Q: The target is the DUF4219 domain-containing protein from Chlorella variabilis.

Target sequence: MTTDGTSGISVERLDWNNYPAWAANMKFFLTTKKCWHMVIHTEPAANAEDRKADELALSYIGLCVKPVHQPTILRCTTSNQAWTTLQETFAAKTFARKLQLRRDLNSLKMC

Starting nanobody, numbered sequentially: QVQLVESGGGSAQPGGSLRLSCAVSGSISNLYSMGWFRQAPGKQRELVARIYKEFGYINYADSVKGRFTISRDNGWNTVYLQSNSLKPEDSAVYYCNVALAIGPYGRLRNYWGQGTQVTVSS

Predicted complex (target, then binder):
Amino acid sequence: MTTDGTSGISVERLDWNNYPAWAANMKFFLTTKKCWHMVIHTEPAANAEDRKADELALSYIGLCVKPVHQPTILRCTTSNQAWTTLQETFAAKTFARKLQLRRDLNSLKMC
Amino acid sequence: QVQLVESGGGSAQPGGSLRLSCAVSGSISNLYSMGWFRQAPGKQRELVARIYKEFGYINYADSVKGRFTISRDNGWNTVYLQSNSLKPEDSAVYYCNVALAIGPYGRLRNYWGQGTQVTVSS
């Protein structure tokens, strides 16, 4: 998900250092689009409405990652597959990034 | 943990009805959804109906719309499936499902009952 930036409040496209914020905002966005339920369920869509919701969620996810990550999304057939793949790929990197940021803040002596 | 016990299965004639019940025990404070799935021999388990905790949204498989109704009690201790106008293709083992949200990033933990057989004579 991206914004026009007029408010200064935006979530950049997914990259290696923003997964927690990206995931939270993307969940919120997909909920407003009525397709979050398809992202978290592993079973195939059971009706036409859910098939459409799944396709829409997959498209939104693909549009909200940086281009270098789009091939990963294009190989996915469901939004759950895409979400799970991104979570597995980026969650471990985010933990390491949080540790680095904590060290950086401590070195600034701002308190 | 969460324990699920289905009841109400059995035999029916075509056009008949059965009411399935699932008793839910254990902690469900992080409940996401409850639902019914079914599995016929040689087929994959498929969603029949699901009710979501938030907003009461209800989702049915196309194959059962207009014939089956999912409901629950106020405390989410029991979920029901009223199965009307039964057809031989509805014959399957029916499983109750409870999905709990774990963590903030869209992961679910699913609990399943042991299943109850529904047989509709041909």

A: All structures and binding effects here are computed predictions that only experiments could confirm.

Q: The first candidate mutates the binder's serine 33 to asparagine in CDR1. The serine grazes target His41. How would you characterise the effect?

A: Neutral: predicted binding is unaltered, so serine stays. Asn33 hydrogen-bonds to target His41, but binder Tyr52 stops packing against that histidine, perhaps cancelling the gain.

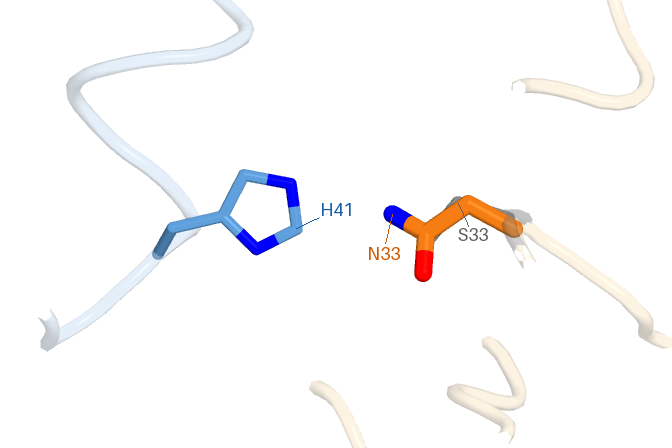
Serine 33 to asparagine, with the old side chain gray, the new one orange and target His41 blue. The close-ups each come from a single predicted structure, whose polar contacts are dashed; a bond that most other predictions lack is treated as absent in the text.

Q: In CDR2, binder Tyr52 packs against target His37 and His41, hydrogen-bonding to the latter. Is binding increased, decreased or unchanged by tyrosine 52 to histidine?

A: Increased, in the prediction, making this the running best. His52 keeps the His37 contact and the hydrogen bond, while binder Tyr32 now reaches target Trp36 and binder Leu108 reaches target His41. The smaller ring may let its neighbours settle closer.

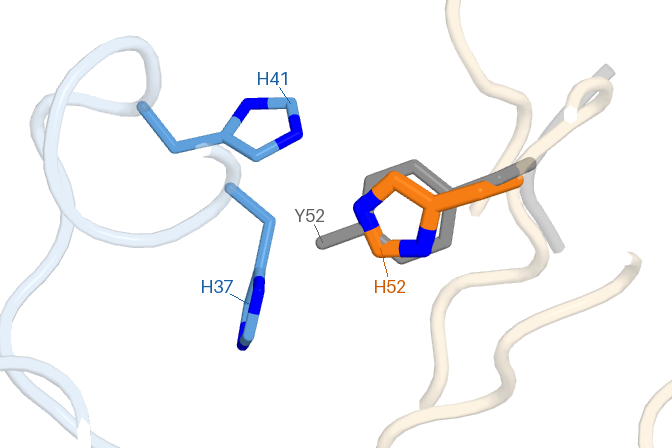
Tyrosine 52 to histidine, with target His37 and His41.

Q: Binder Asn59, in CDR2, hydrogen-bonds to target Asp50. Does asparagine 59 to serine make a weaker or stronger partner?

A: Stronger, by prediction, and it is carried forward. Ser59 bonds to the same aspartate, so the contacts leave the gain unexplained.

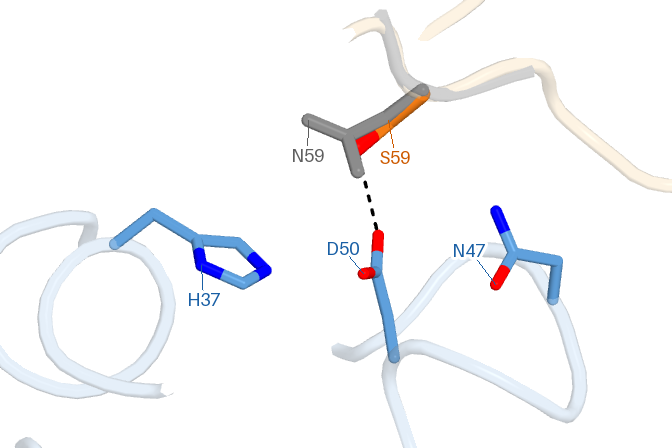
Asparagine 59 to serine, with target His37, Asn47 and Asp50.

Q: Binder Ser29, in CDR1, has no lasting target contact. Can serine 29 to phenylalanine be regarded as beneficial?

A: No, it is predicted to be inconsequential and is dropped. The ring finds no steady partner either.

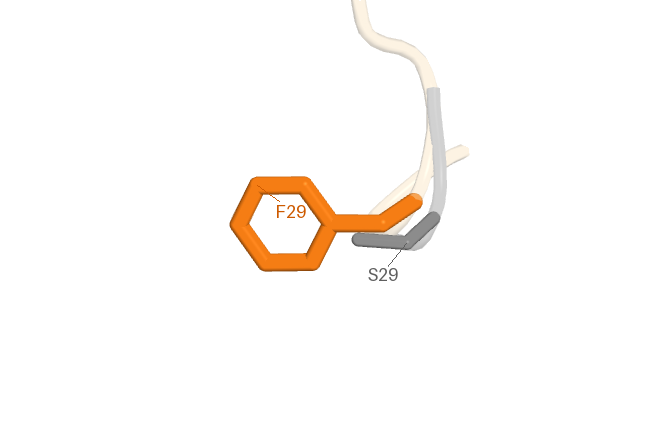
Serine 29 to phenylalanine, with no target residue close enough to draw.

Q: Binder Arg50, in CDR2, packs against and hydrogen-bonds to target His41, and forms a salt bridge with target Glu43. Is the binder improved by arginine 50 to tyrosine?

A: It appears not; predicted binding worsens greatly, so arginine stays. The complex cannot be modelled reliably, possibly because the positive charge facing Glu43 is gone.

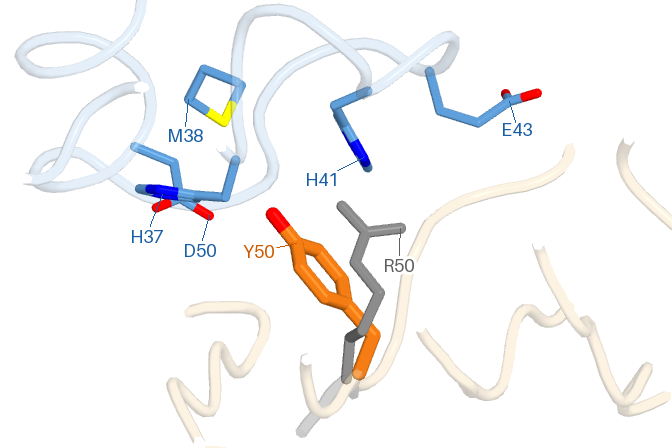
Arginine 50 to tyrosine, with target residues including His41 and Glu43.

Q: With those same contacts at stake, does arginine 50 to lysine bind more tightly than the running best?

A: No, less tightly in the prediction, and it is discarded. Lysine keeps the same kinds of contact, so they don't explain the loss. Arginine's flat, branched tip may have better geometry here.

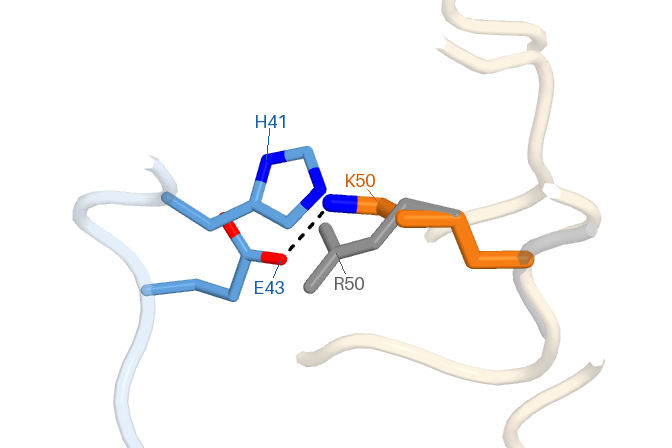
Arginine 50 to lysine, with target His41 and Glu43.

Q: Binder Tyr32, in CDR1, rests against target Trp36, Ile40 and His41. What is the effect of tyrosine 32 to asparagine?

A: Neutral: computed binding is about the same, and tyrosine stays. Asn32 only brushes Ile40 and His41, suggesting that the ring's packing is dispensable.

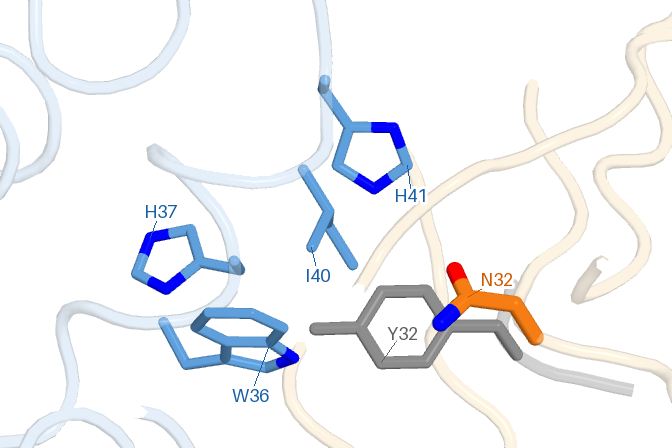
Tyrosine 32 to asparagine, with target Trp36, His37, Ile40 and His41.

Q: In CDR3, binder Leu108 lies against target Ile40 and His41. How would you classify binding after leucine 108 to isoleucine?

A: Decreased, as modelled, so leucine remains. Ile108 keeps Ile40 but loses His41, perhaps because branching nearer the backbone changes its reach.

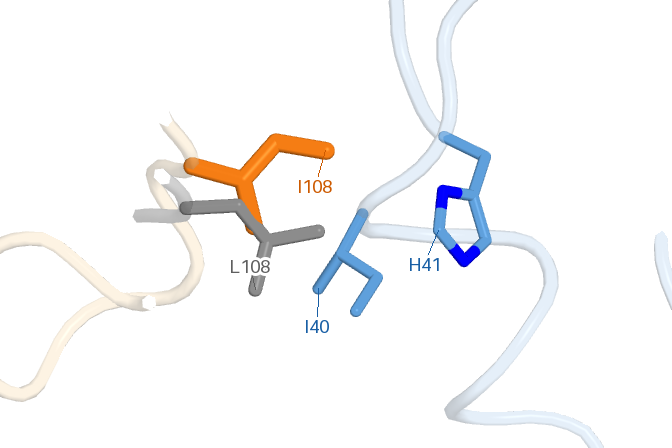
Leucine 108 to isoleucine, with target Ile40 and His41.

Q: Back at the binder arginine that holds target His41 and Glu43, is the arginine 50 to alanine candidate weaker or stronger?

A: Far weaker, by prediction, and it is dropped. No trustworthy bound arrangement emerges. A methyl group can supply neither salt bridge nor hydrogen bond, which probably explains the loss.

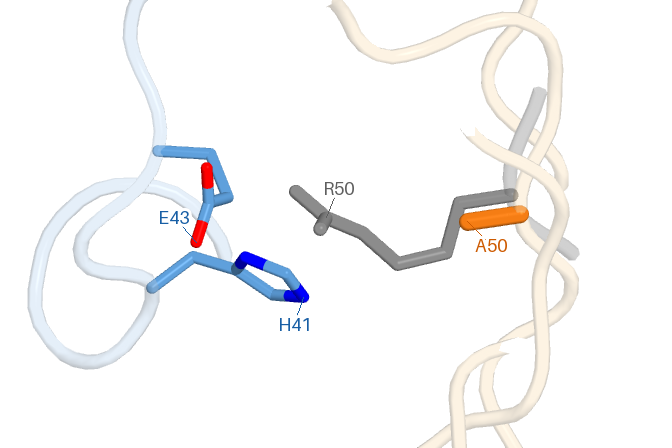
Arginine 50 to alanine, with target His41 and Glu43.

Q: Binder His52 touches target His37 and hydrogen-bonds to target His41. Is reverting histidine 52 to tyrosine beneficial?

A: No, it is predicted to be detrimental, so histidine stays. Tyrosine packs against those histidines without the hydrogen bond. It did make that bond in the starting design, so ring size may be the better explanation.

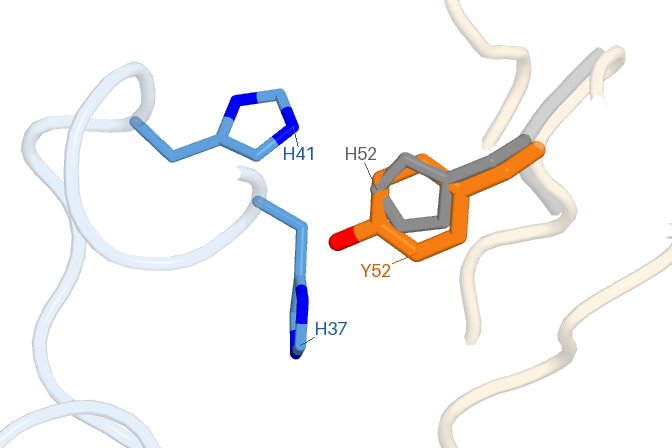
Histidine 52 to tyrosine, with target His37 and His41.

Q: Binder Tyr105, in CDR3, sits against target Pro20 and Ala23, with backbone hydrogen bonds to target Trp83 and Gln87. Does tyrosine 105 to phenylalanine improve the binder?

A: It appears not; predicted binding hardly changes, and tyrosine stays. Phenylalanine preserves these contacts, suggesting that the hydroxyl adds little.

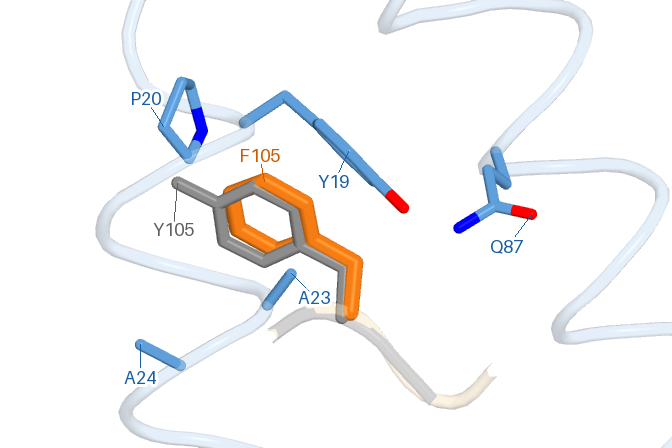
Tyrosine 105 to phenylalanine, with target residues including Pro20, Ala23 and Gln87.

Q: Binder Leu108 touches target Ile40 and His41. Does leucine 108 to methionine bind more tightly than the running best?

A: No, less tightly as computed, and it is set aside. Like isoleucine, methionine keeps only Ile40, so shape seems to matter beyond hydrophobicity.

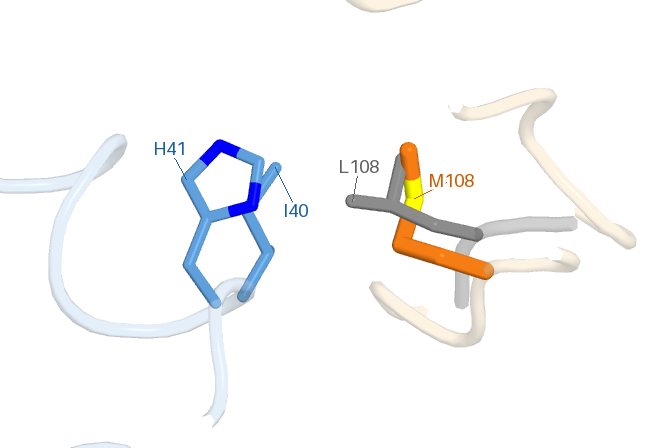
Leucine 108 to methionine, with target Ile40 and His41.

Q: Binder Phe55, in CDR2, leans on target Thr31. How would you characterise phenylalanine 55 to glutamate?

A: Favourable: predicted binding improves, giving a new running best. Glu55 only skims target Thr31, Trp36 and His37, while binder Ser33 gains a hydrogen bond to target His41. The benefit may be indirect, with the loops seating better without the bulky ring.

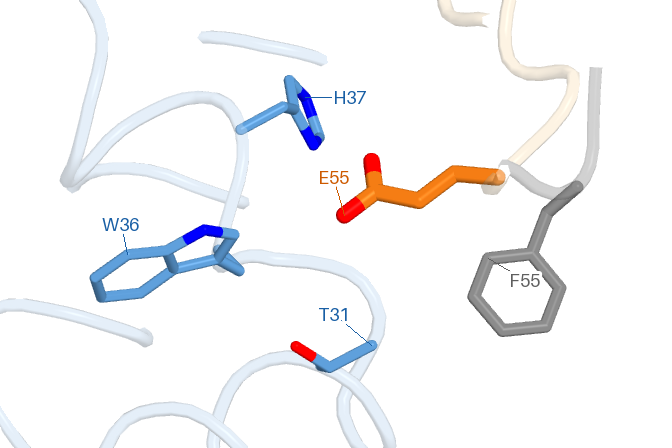
Phenylalanine 55 to glutamate, with target Thr31, Trp36 and His37.

Q: Next door, binder Glu54 makes no persistent target contact. Does glutamate 54 to leucine leave binding increased, decreased or unchanged?

A: Essentially unchanged in the prediction, so glutamate stays. Leucine also fails to engage the target, probably making the lost charge unimportant.

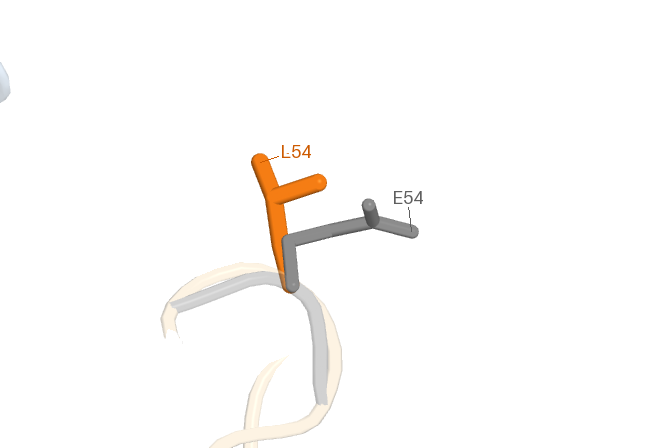
Glutamate 54 to leucine, with no target residue close enough to draw.

Q: Binder Ser29 still lacks a steady contact. On this running best, does serine 29 to phenylalanine make a weaker or stronger partner?

A: Apparently neither, as modelled, and it is not kept. Phe29 remains unengaged. Elsewhere, binder Arg107 gains a hydrogen bond to target Gln87 while binder Ser33 loses its bond to target His41, possibly an even trade.

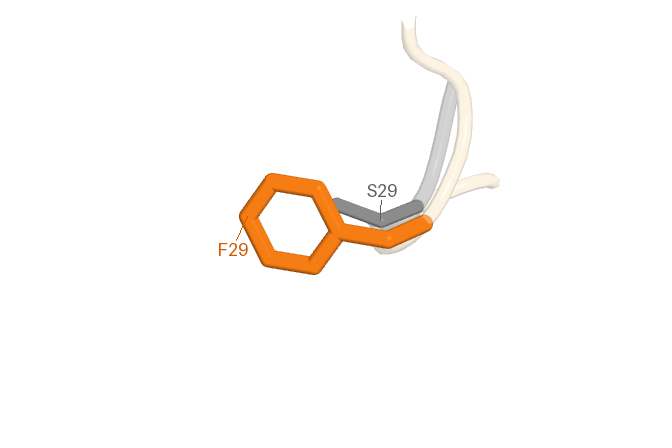
Serine 29 to phenylalanine, with no target residue within drawing range.

Q: Binder Tyr105 now touches target Tyr19 alongside its earlier partners. Is tyrosine 105 to phenylalanine beneficial here?

A: No, it is computed to be inconsequential, and tyrosine remains. Only the Tyr19 contact disappears, so it probably contributes little.

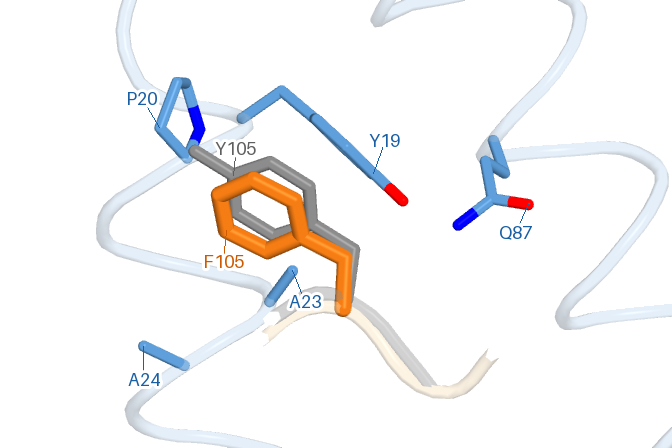
Tyrosine 105 to phenylalanine, with target residues including Tyr19, Pro20 and Ala23.

Q: Binder Tyr57, in CDR2, packs against target His37 and Asp50 and hydrogen-bonds to that aspartate. Is the binder improved by tyrosine 57 to methionine?

A: It appears not; predicted binding holds level, and tyrosine stays. Met57 keeps only His37, and binder Ser59 loses a hydrogen bond to target Asn47. A new bond from binder Arg107 to target Gln87 may compensate.

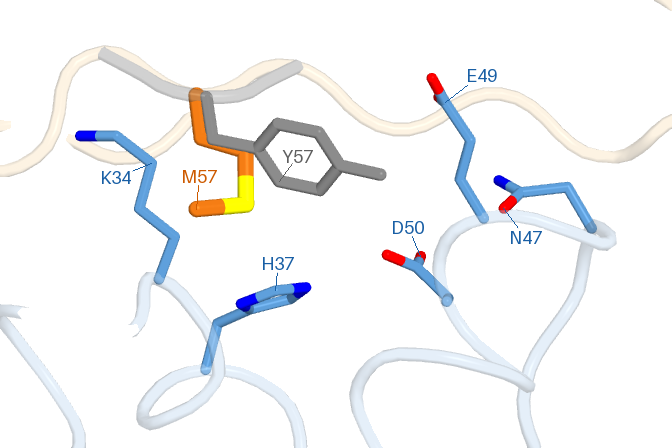
Tyrosine 57 to methionine, with target residues including His37, Asn47 and Asp50.

Q: Binder Arg50 still engages target His41 and Glu43. Does arginine 50 to phenylalanine bind more tightly than the running best?

A: No, far less tightly by prediction, and it is discarded. The ring touches His41 but makes no hydrogen bond or salt bridge. Binder Tyr32, Ser33 and His52 also lose their hold on target His41, suggesting that arginine organises this whole patch.

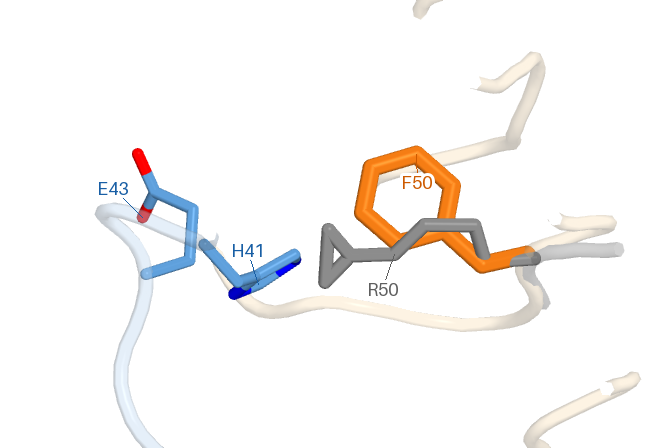
Arginine 50 to phenylalanine, with target His41 and Glu43.

Q: Binder Ser33 hydrogen-bonds to target His41. What is the effect of serine 33 to glycine?

A: Unfavourable: predicted binding suffers, so serine stays. Glycine makes no stable contact, and binder Ser59 loses its bond to target Asn47. Each bond has vanished in another candidate without net cost, so their combined loss or glycine's flexibility may be responsible.

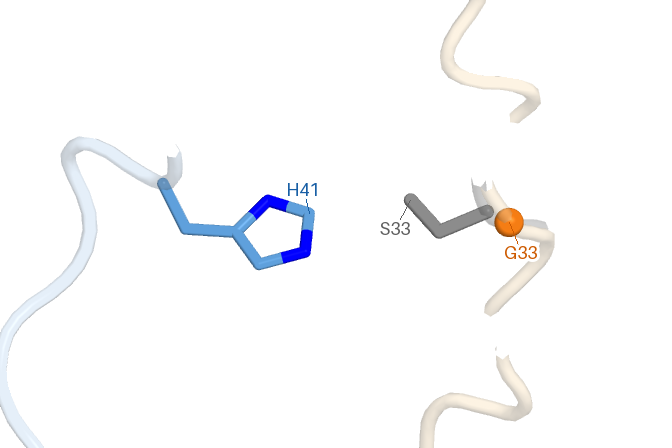
Serine 33 to glycine, with target His41.

Q: Which design is best overall?

A: The one combining tyrosine 52 to histidine, asparagine 59 to serine and phenylalanine 55 to glutamate. It is predicted to bind far better than the start, with a confidently modelled interface.

Final sequence: QVQLVESGGGSAQPGGSLRLSCAVSGSISNLYSMGWFRQAPGKQRELVARIHKEEGYISYADSVKGRFTISRDNGWNTVYLQSNSLKPEDSAVYYCNVALAIGPYGRLRNYWGQGTQVTVSS

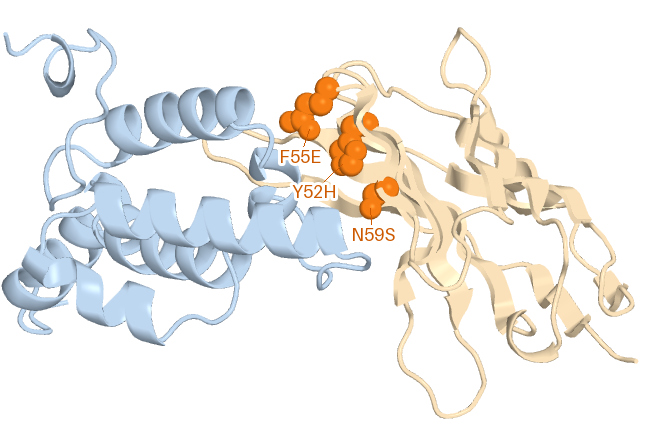
The final complex, with the target pale blue, the binder pale orange and the mutated side chains as orange spheres.

Q: What does this target want from a binder?

A: The predictions favour a binder that surrounds target His41 and pairs a positive charge with target Glu43. On the binder, that means arginine at 50 above all, supported by histidine at 52, leucine at 108 and a small hydrogen-bonding side chain at 33. They also prefer serine to asparagine at 59, facing target Asn47 and Asp50, and glutamate to phenylalanine at 55.

Either tyrosine or phenylalanine serves at binder position 105, and the mutations tried at 29, 32, 54 and 57 make little predicted difference. Framework contacts, such as the salt bridge from binder Lys65 to target Glu49, remain untested. The predictions argue against replacing binder Arg50, especially with an uncharged residue, and against tyrosine at 52, glycine at 33, and isoleucine or methionine at 108.